Nanobody substitutions at the sheet face of an Anaplasma frataxin domain

The nanobody covered a face of beta sheet and an adjoining loop on a frataxin domain containing protein from Anaplasma. This surface mixed aliphatic and aromatic side chains with polar and charged ones.

Target sequence: MKSSPTSDLKVVARDALDSLLSMIEQVDVEGRIECDAGDGIIEATCDGLVYLISWHQPSSQIWVASPISGSVRFSYNADDALWRDTQNARELLSFVKQDICAAFGLREQ

Starting nanobody: QLQLVESGGGLVQAGGSMRLSCAASRNIRVYSVGWHRQAPGKQRELVAKIFSGLKEYADSVKGRFTISRDNTKNTVYLQMNSLKVEDTAVYYCAAINMMKQETYWGQGTQVTVSS

This is the structural model for those sequences.
């Protein structure tokens, strides 16, 4: 697939969500997380708690709703080609890996 | 398309307790659901909200009010203890879709705290 100009963030966001889903599956070594993914949304459930990750097209952001961290929003930083939260510039994959493991009581790897 | 029905309001003496219920017409797992209140002549203010297991409260009600959720009944509760005259207001249930930021409101229930 040809790369698009930087304004084509939907494709970049889809790739980020695919990476997040793969990471969630990797950390879930005991098979405790039920994932439902599609249409720019990942819904992960464990022990009655829900963890949401979604592409929000109007703001061009990836939104996380966490049972322990609440709402965290990530914007794409073209300088380093990473998604970073708007408050502390934390990187998306690292943040979600640590946060979802804490939220669902999983071991970090 | 999400409908919210509040119940449980009424008249209570200061120092008393009351429990409000907010029944949703559909599964609410992707929603932040909470209570707002509006006293006469004042702006509507957030009282408490819950998403998944995360609870948030206004400073004025911390330690006195407890929000909880029953996922099997699609219902959110607000337990109000140690009620004060200042808690008198119409209480509204609100649900915000965490993926779309669409907000749905109930019609409200009156809570009146008499001295």
């Amino acid at each position: 697939m040809k790369s698009s100009p930087t304004s084509d963030l939907k494709v970049v966001a889809r790739d980020a969500l695919d990476s997040l889903l793969s990471m969630i599956e990797q950390v879930d070594v005991e098979g405790r997380i039920e994932c439902d993914a599609g249409d720019g949304i990942i819904e992960a459930t464990c022990d009655g708690l829900v963890y949401l990750i979604s592409w929000h097209q109007p703001s061009s952001q990836i939104w996380v709703a966490s049972p322990i961290s609440g709402s965290v929003r990530f914007s794409y930083n073209a300088d380093d080609a990473l998604w970073r939260d708007t408050q502390n510039a934390r990187e998306l994959l690292s943040f979600v890996k640590q946060d979802i493991c804490a939220a669902f009581g999983l071991r970090e790897q | 398309q999400l409908q919210l029905v509040e119940s449980g309001g009424g008249l209570v003496q200061a120092g008393g307790s009351m429990r409000l219920s907010c029944a949703a017409s559909r599964n609410i797992r992707v929603y932040s659901v909470g209570w707002h209140r509006q006293a006469p002549g004042k702006q509507r203010e957030l009282v408490a909200k819950i998403f998944s297991g995360l609870k948030e409260y206004a400073d004025s009600v911390k330690g006195r009010f407890t929000i909880s959720r029953d996922n099997t009944k699609n219902t959110v509760y607000l337990q109000m203890n140690s009620l004060k005259v200042e808690d008198t207001a119409v209480y509204y249930c609100a649900a915000i879709n965490m993926m779309k930021q669409e907000t749905y409101w109930g019609q409200g229930t009156q809570v009146t705290v008499s001295s």

All structures were predicted, and every outcome was computed from those models rather than measured. Numbering is sequential along each chain and follows no antibody scheme.

At the start, the binder's CDR1 lay by target Glu43, Thr45 and Leu52, CDR2 spanned target Val50 to Pro67, and CDR3 rested on target Ile41, Ser54, Trp63 and Ala65.

The first step was V30R+Q101D. Binder Val30 had rested against target Leu52, and binder Gln101 against target Trp63. The calculation strongly favored the pair, which became the current lead. Arg30 kept the Leu52 contact and added a salt bridge to target Glu43, while Asp101 stayed on Trp63. Binder Arg29 lost its hydrogen bond to target Thr45, and binder Phe51 its contact with target Val50. The new charge pair plausibly helped, although neither substitution was tested alone.

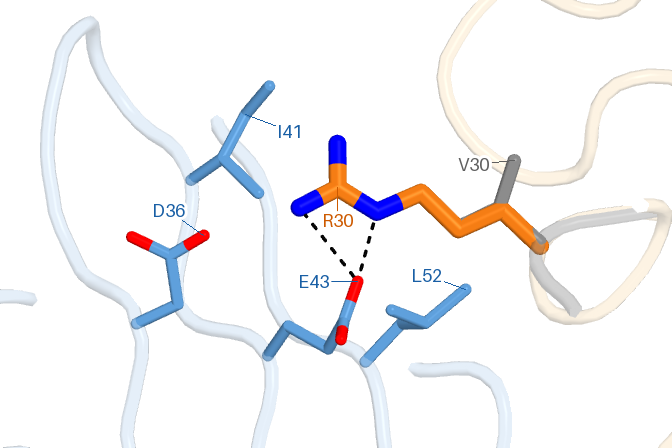
V30R, with the old side chain gray, the new one orange, and target Asp36, Ile41, Glu43 and Leu52 blue. These views use one predicted model apiece and draw its polar contacts as dashes; the text goes by what most predictions agree on, which may be fewer bonds.

R30L replaced the arginine that had touched target Glu43 and Leu52. It brought a large predicted loss. The leucine packed against target Val50 and Leu52 but could form no salt bridge, suggesting that hydrophobic contact alone was a poor exchange here.

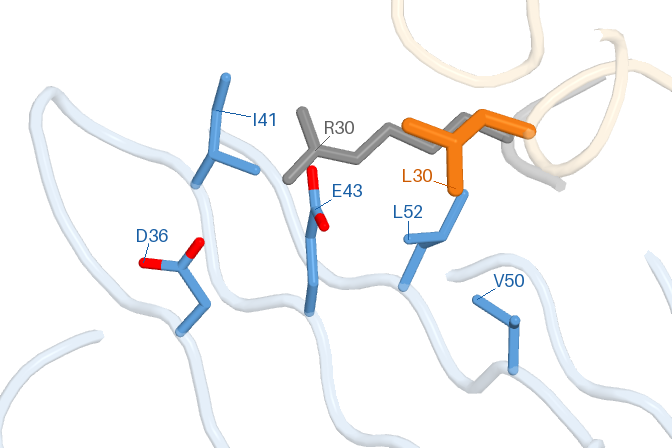
R30L beside target Glu43, Val50 and Leu52.

R30Y+K55T changed the same bridging arginine along with binder Lys55 in CDR2, which had no stable target contact. The pair was disfavored. Tyr30 lay against target Glu43 and Leu52 and hydrogen bonded to the glutamate, while Thr55 found no partner. A neutral hydrogen bond probably replaced the charge pair only in part.

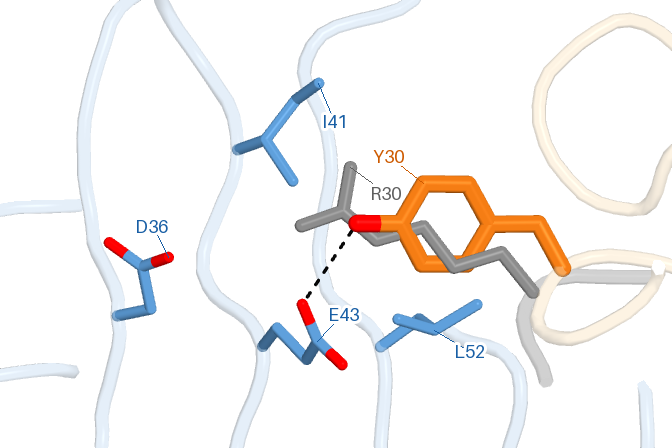
R30Y beside target Ile41, Glu43 and Leu52.

In R29G+F51Y, binder Arg29 had touched target Val50 and paired with Glu43, and binder Phe51 had sat on target Leu52, Ala65 and Ser66. The predicted loss was large, and the nanobody could not be placed reliably. Either the missing side chain or the added hydroxyl could have contributed.

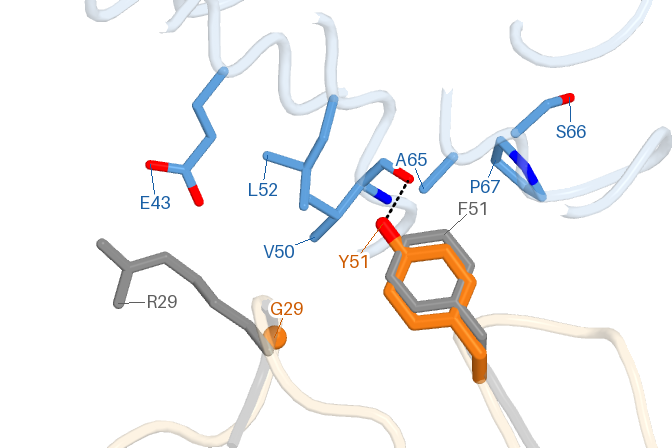
R29G and F51Y with target Glu43, Val50, Leu52 and Ala65.

R29W+L54S exchanged that arginine, beside target Glu43 and Val50, and binder Leu54, which had covered target Pro67 and Ile68. It was strongly disfavored. No trustworthy pose emerged, so contacts could not explain the result.

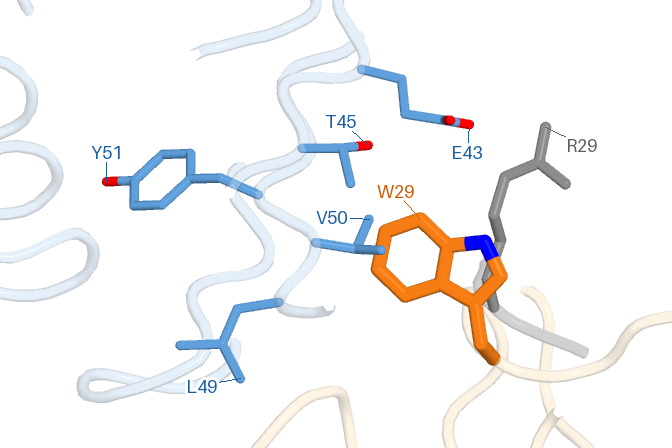
R29W, laid onto the earlier design's pose, near target Glu43, Thr45 and Val50.

K55I altered only the CDR2 lysine that lacked a steady target partner. The calculation favored it, and it joined the current lead. Ile55 made no lasting contact either. Elsewhere, binder Asp101 gained a salt bridge to target Arg73, while binder Arg30 and Leu54 lost packing against target Glu43 and Pro67, respectively, though the Arg30 bridge survived. Any benefit was presumably indirect, perhaps through the shape of CDR2.

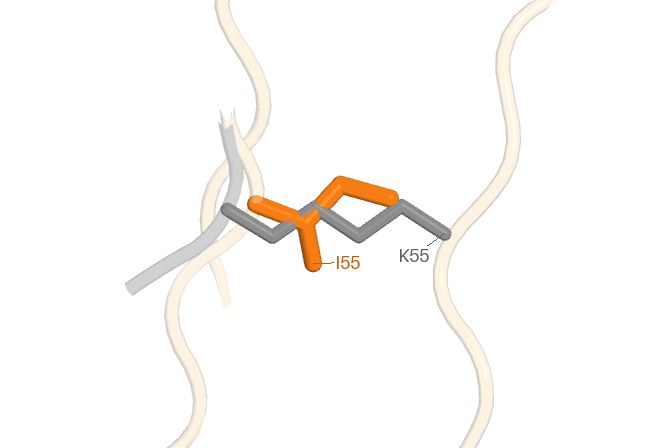
K55I, with no target residue close enough to be drawn.

R30D reversed the charge of the binder residue that had paired with target Glu43 and leaned on Leu52. A large predicted loss followed, with no dependable pose. An aspartate there would probably repel the glutamate that arginine had attracted.

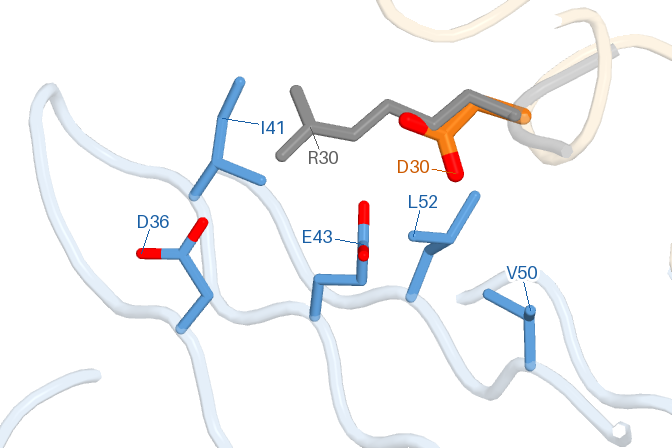
R30D, laid onto the earlier design's pose, near target Asp36, Glu43 and Leu52.

S52L replaced binder Ser52 in CDR2, which had hydrogen bonded to the backbone of target Val50 and touched Pro67. The calculation strongly disfavored it and left the binding mode uncertain. Leucine lacks the hydroxyl, and it was probably too bulky to sit so near the target's main chain.

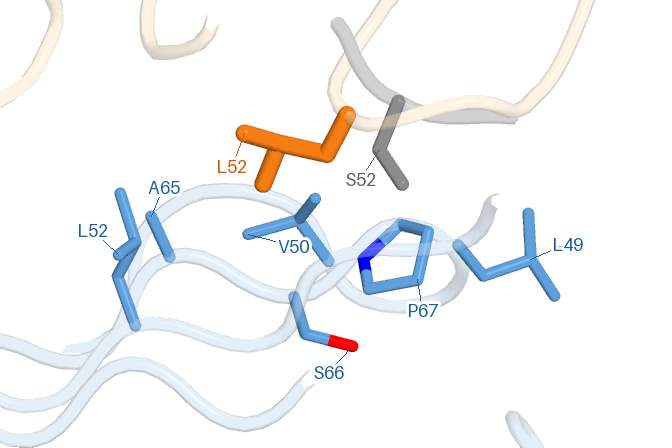
S52L beside target Leu49, Val50 and Pro67.

R30L+D101L put leucines in place of binder Arg30, on target Glu43 and Leu52, and binder Asp101, on target Trp63 and Arg73. The result was a large predicted loss without a reliable complex. Both side chains gave up their ability to form salt bridges, but R30L had already been costly alone, so the share of D101L was unclear.

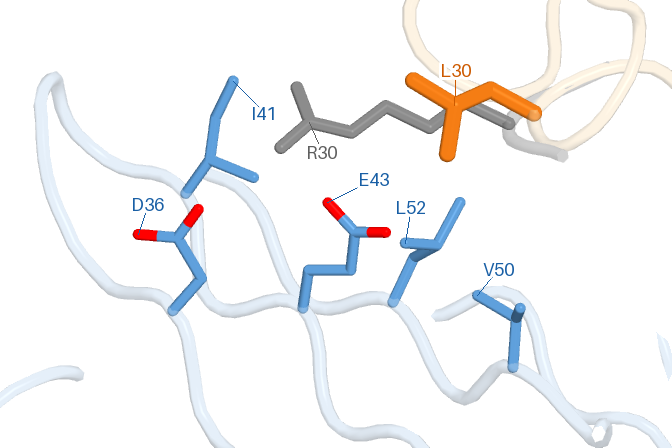
R30L with target Ile41, Glu43 and Leu52.

S52M+D101W enlarged the binder serine at the target Val50 backbone and the aspartate paired with target Arg73. This was heavily disfavored, and the models gave no convincing placement. Methionine may have met the same difficulty as leucine at binder position 52, although the tryptophan could also have interfered.

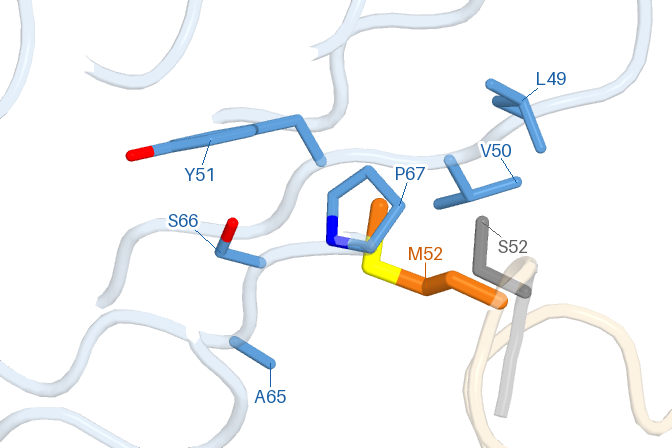
S52M, laid onto the earlier design's pose, near target Val50 and Pro67.

K100T+D101G shortened two CDR3 side chains. Binder Lys100 had only grazed target His56 and Trp63, whereas Asp101 had engaged target Trp63 and Arg73. The step gave a predicted gain and became the current lead. Thr100 stayed just as peripheral, and Gly101 merely brushed Trp63, with the salt bridge gone. The contacts did not explain the gain, but the bridge appeared dispensable in this setting.

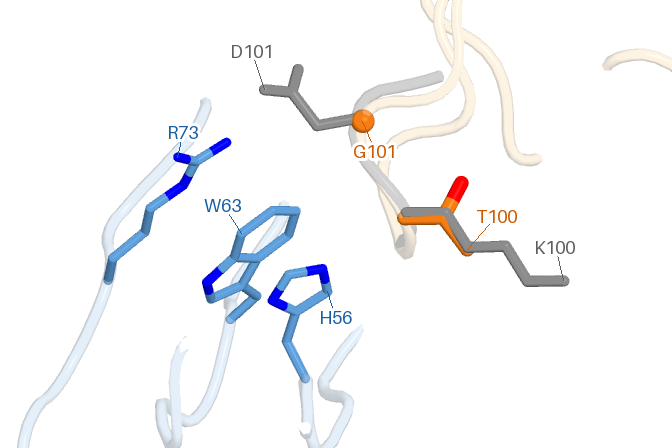
K100T and D101G beside target His56, Trp63 and Arg73.

R30Y+M99P changed the arginine paired with target Glu43 and binder Met99, which had lain across target Ile41 and Ser54. The predicted loss was large, and no pose could be trusted. Beyond the missing charge, proline may have distorted CDR3, though it was never tested separately.

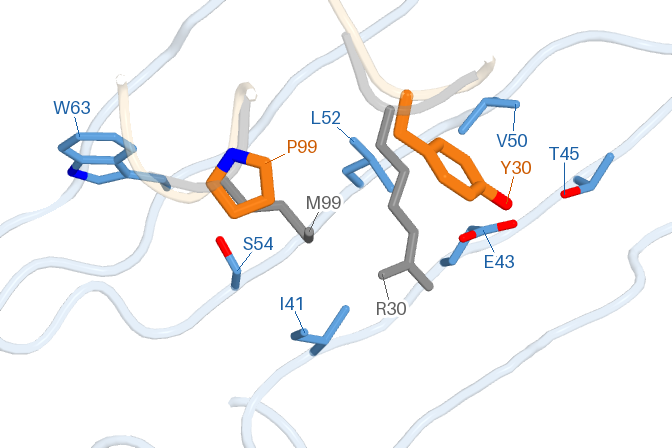
R30Y and M99P, laid onto the earlier design's pose, near target Ile41, Glu43 and Ser54.

S52M+L54W added bulk to CDR2, where both old residues had touched target Pro67 and the serine had bonded to the target Val50 backbone. The calculation strongly disfavored it, leaving the placement unresolved. Crowding and loss of the hydroxyl were plausible causes.

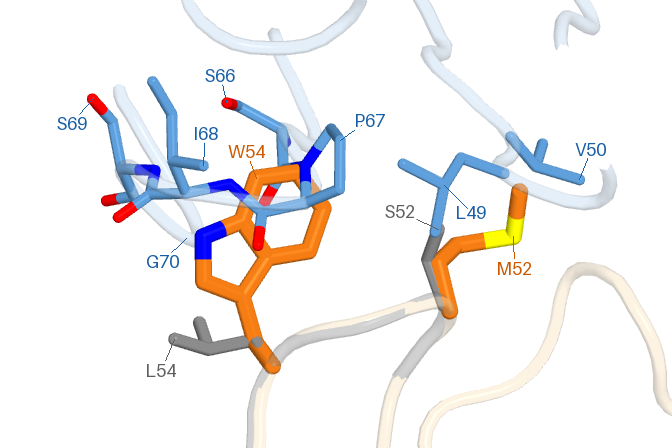
S52M and L54W, laid onto the earlier design's pose, near target Val50, Pro67 and Ile68.

R30K+F51Y made two conservative substitutions, at the arginine on target Glu43 and Leu52 and the phenylalanine on target Leu52, Ala65 and Ser66. A large predicted loss resulted. Lys30 preserved the salt bridge and the Leu52 contact. Tyr51 hydrogen bonded to the backbone of target Val50 and Ala65 but no longer touched Leu52, which made it the likelier cause.

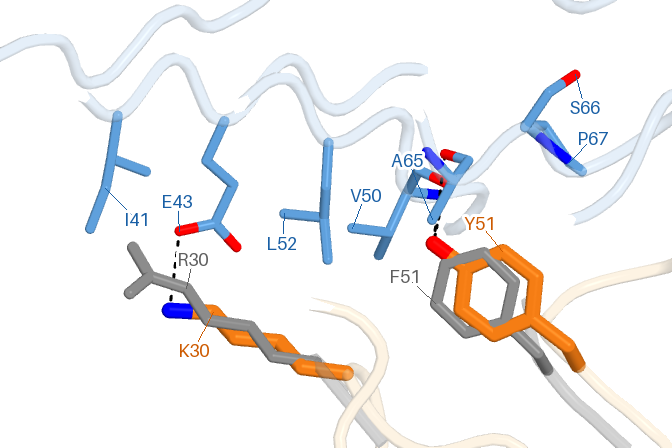
R30K and F51Y with target Glu43, Val50, Leu52 and Ala65.

R29Y+R30L replaced both CDR1 arginines, each of which had paired with target Glu43. It was strongly disfavored and yielded no credible pose. Neither position could now complement the glutamate, a likely reason given the result for R30L alone.

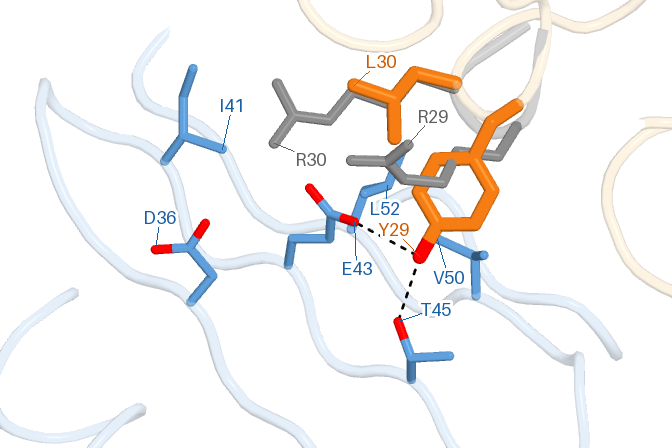
R29Y and R30L beside target Glu43, Thr45, Val50 and Leu52.

F51Y then came alone, adding a hydroxyl to the ring that had sat on target Leu52, Ala65 and Ser66. The predicted loss was large. Tyr51 again bonded to the backbone of target Val50 and Ala65 and lost Leu52. Accommodating the hydroxyl apparently cost more in hydrophobic packing or desolvation than the hydrogen bonds returned.

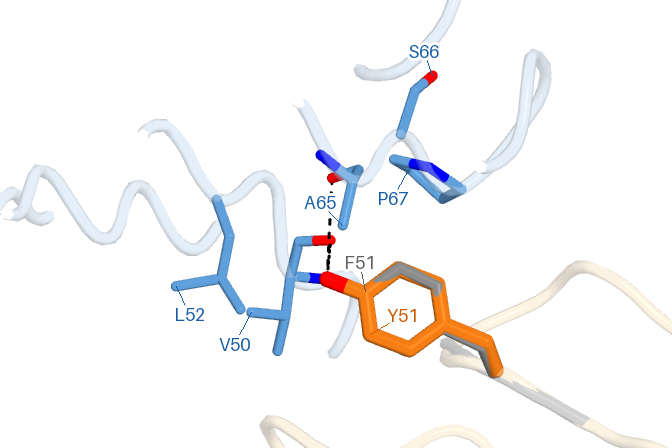
F51Y among target Val50, Leu52, Ala65 and Ser66.

R29T+S52R exchanged the arginine beside target Glu43 and Val50 and the serine bonded to the Val50 backbone. The calculation heavily disfavored the pair and offered no secure pose. Arginine was probably too large for binder position 52, in keeping with the leucine and methionine variants.

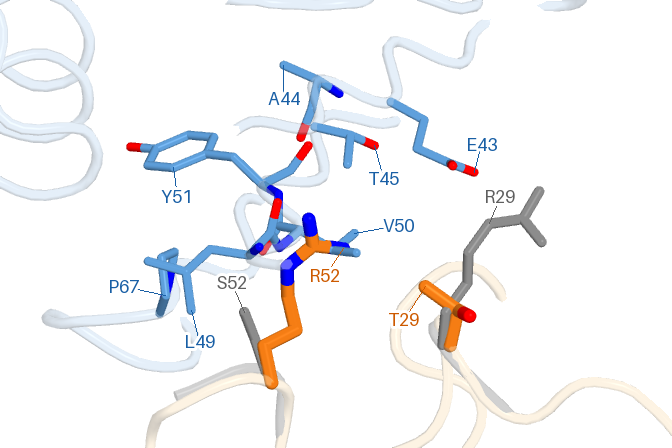
R29T and S52R, laid onto the earlier design's pose, near target Glu43, Val50 and Pro67.

R29M+R30K altered the two arginines that had shared target Glu43. It was disfavored. Met29 touched target Val50 and Lys30 touched target Leu52, but neither bridged to the glutamate. Added packing of binder Phe51 on target Val50, and of binder Met99 on target Leu52, seemingly did not compensate.

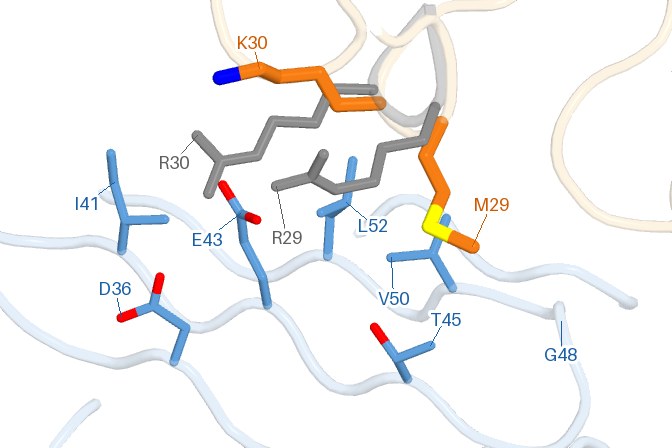
R29M and R30K beside target Glu43, Val50 and Leu52.

R29I+G101D replaced binder Arg29, on target Glu43 and Val50, and the glycine that had skimmed target Trp63. This produced a predicted gain and became the current lead. Ile29 kept the Val50 contact, binder Phe51 gained one, and Asp101 again packed on Trp63 and paired with target Arg73. Binder Arg30 still held Glu43, which probably made the neighboring arginine expendable, although the credit could not be divided between the substitutions.

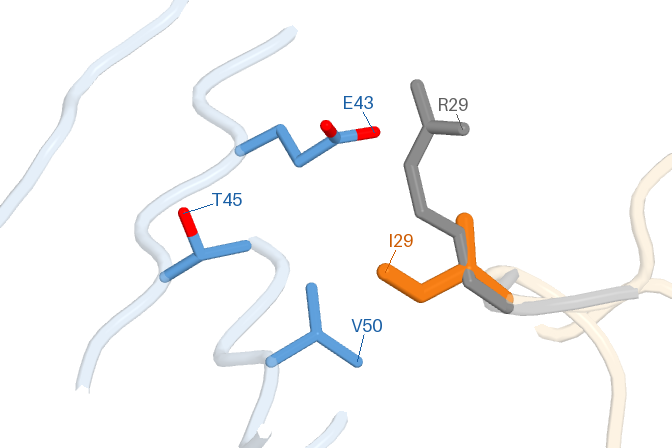
R29I beside target Glu43, Thr45 and Val50.

That design ranked best overall. It carried R29I+V30R+K55I+K100T+Q101D relative to the start, over which it was strongly favored, and its interface was predicted with confidence.

Final nanobody: QLQLVESGGGLVQAGGSMRLSCAASRNIIRYSVGWHRQAPGKQRELVAKIFSGLIEYADSVKGRFTISRDNTKNTVYLQMNSLKVEDTAVYYCAAINMMTDETYWGQGTQVTVSS

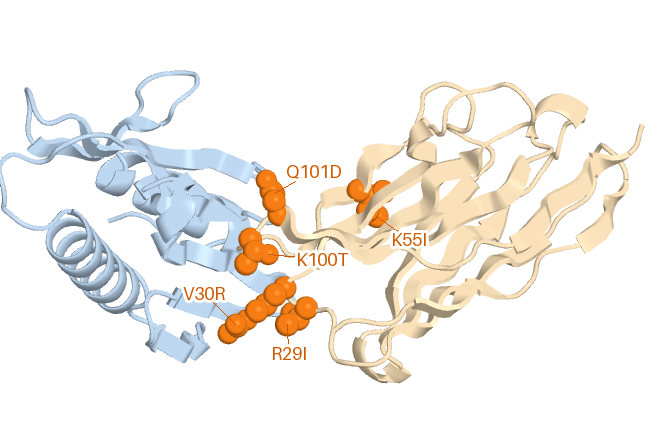
The whole final complex, with the target pale blue, the binder pale orange, and side chains that differ from the start as orange spheres.

Taken together, the predictions favored arginine at binder position 30, reaching target Glu43 while lying on Leu52. They favored phenylalanine at binder position 51, on the patch formed by target Val50, Leu52, Ala65 and Ser66, and a small serine at binder position 52 to bond with the Val50 backbone. Binder Met98 and Met99 supplied packing on target Ala65, Ile41 and Ser54, though neither was varied alone.

The other preferences were looser. Binder position 29 could hold isoleucine when Arg30 was present, position 101 appeared in favored designs as glycine or as an aspartate able to pair with target Arg73, and isoleucine was preferred to lysine at 55 without steady target contact. The predictions argued against a neutral or acidic replacement for binder Arg30, a hydroxyl on the ring at 51, bulk at 52 and, less certainly, proline at 99.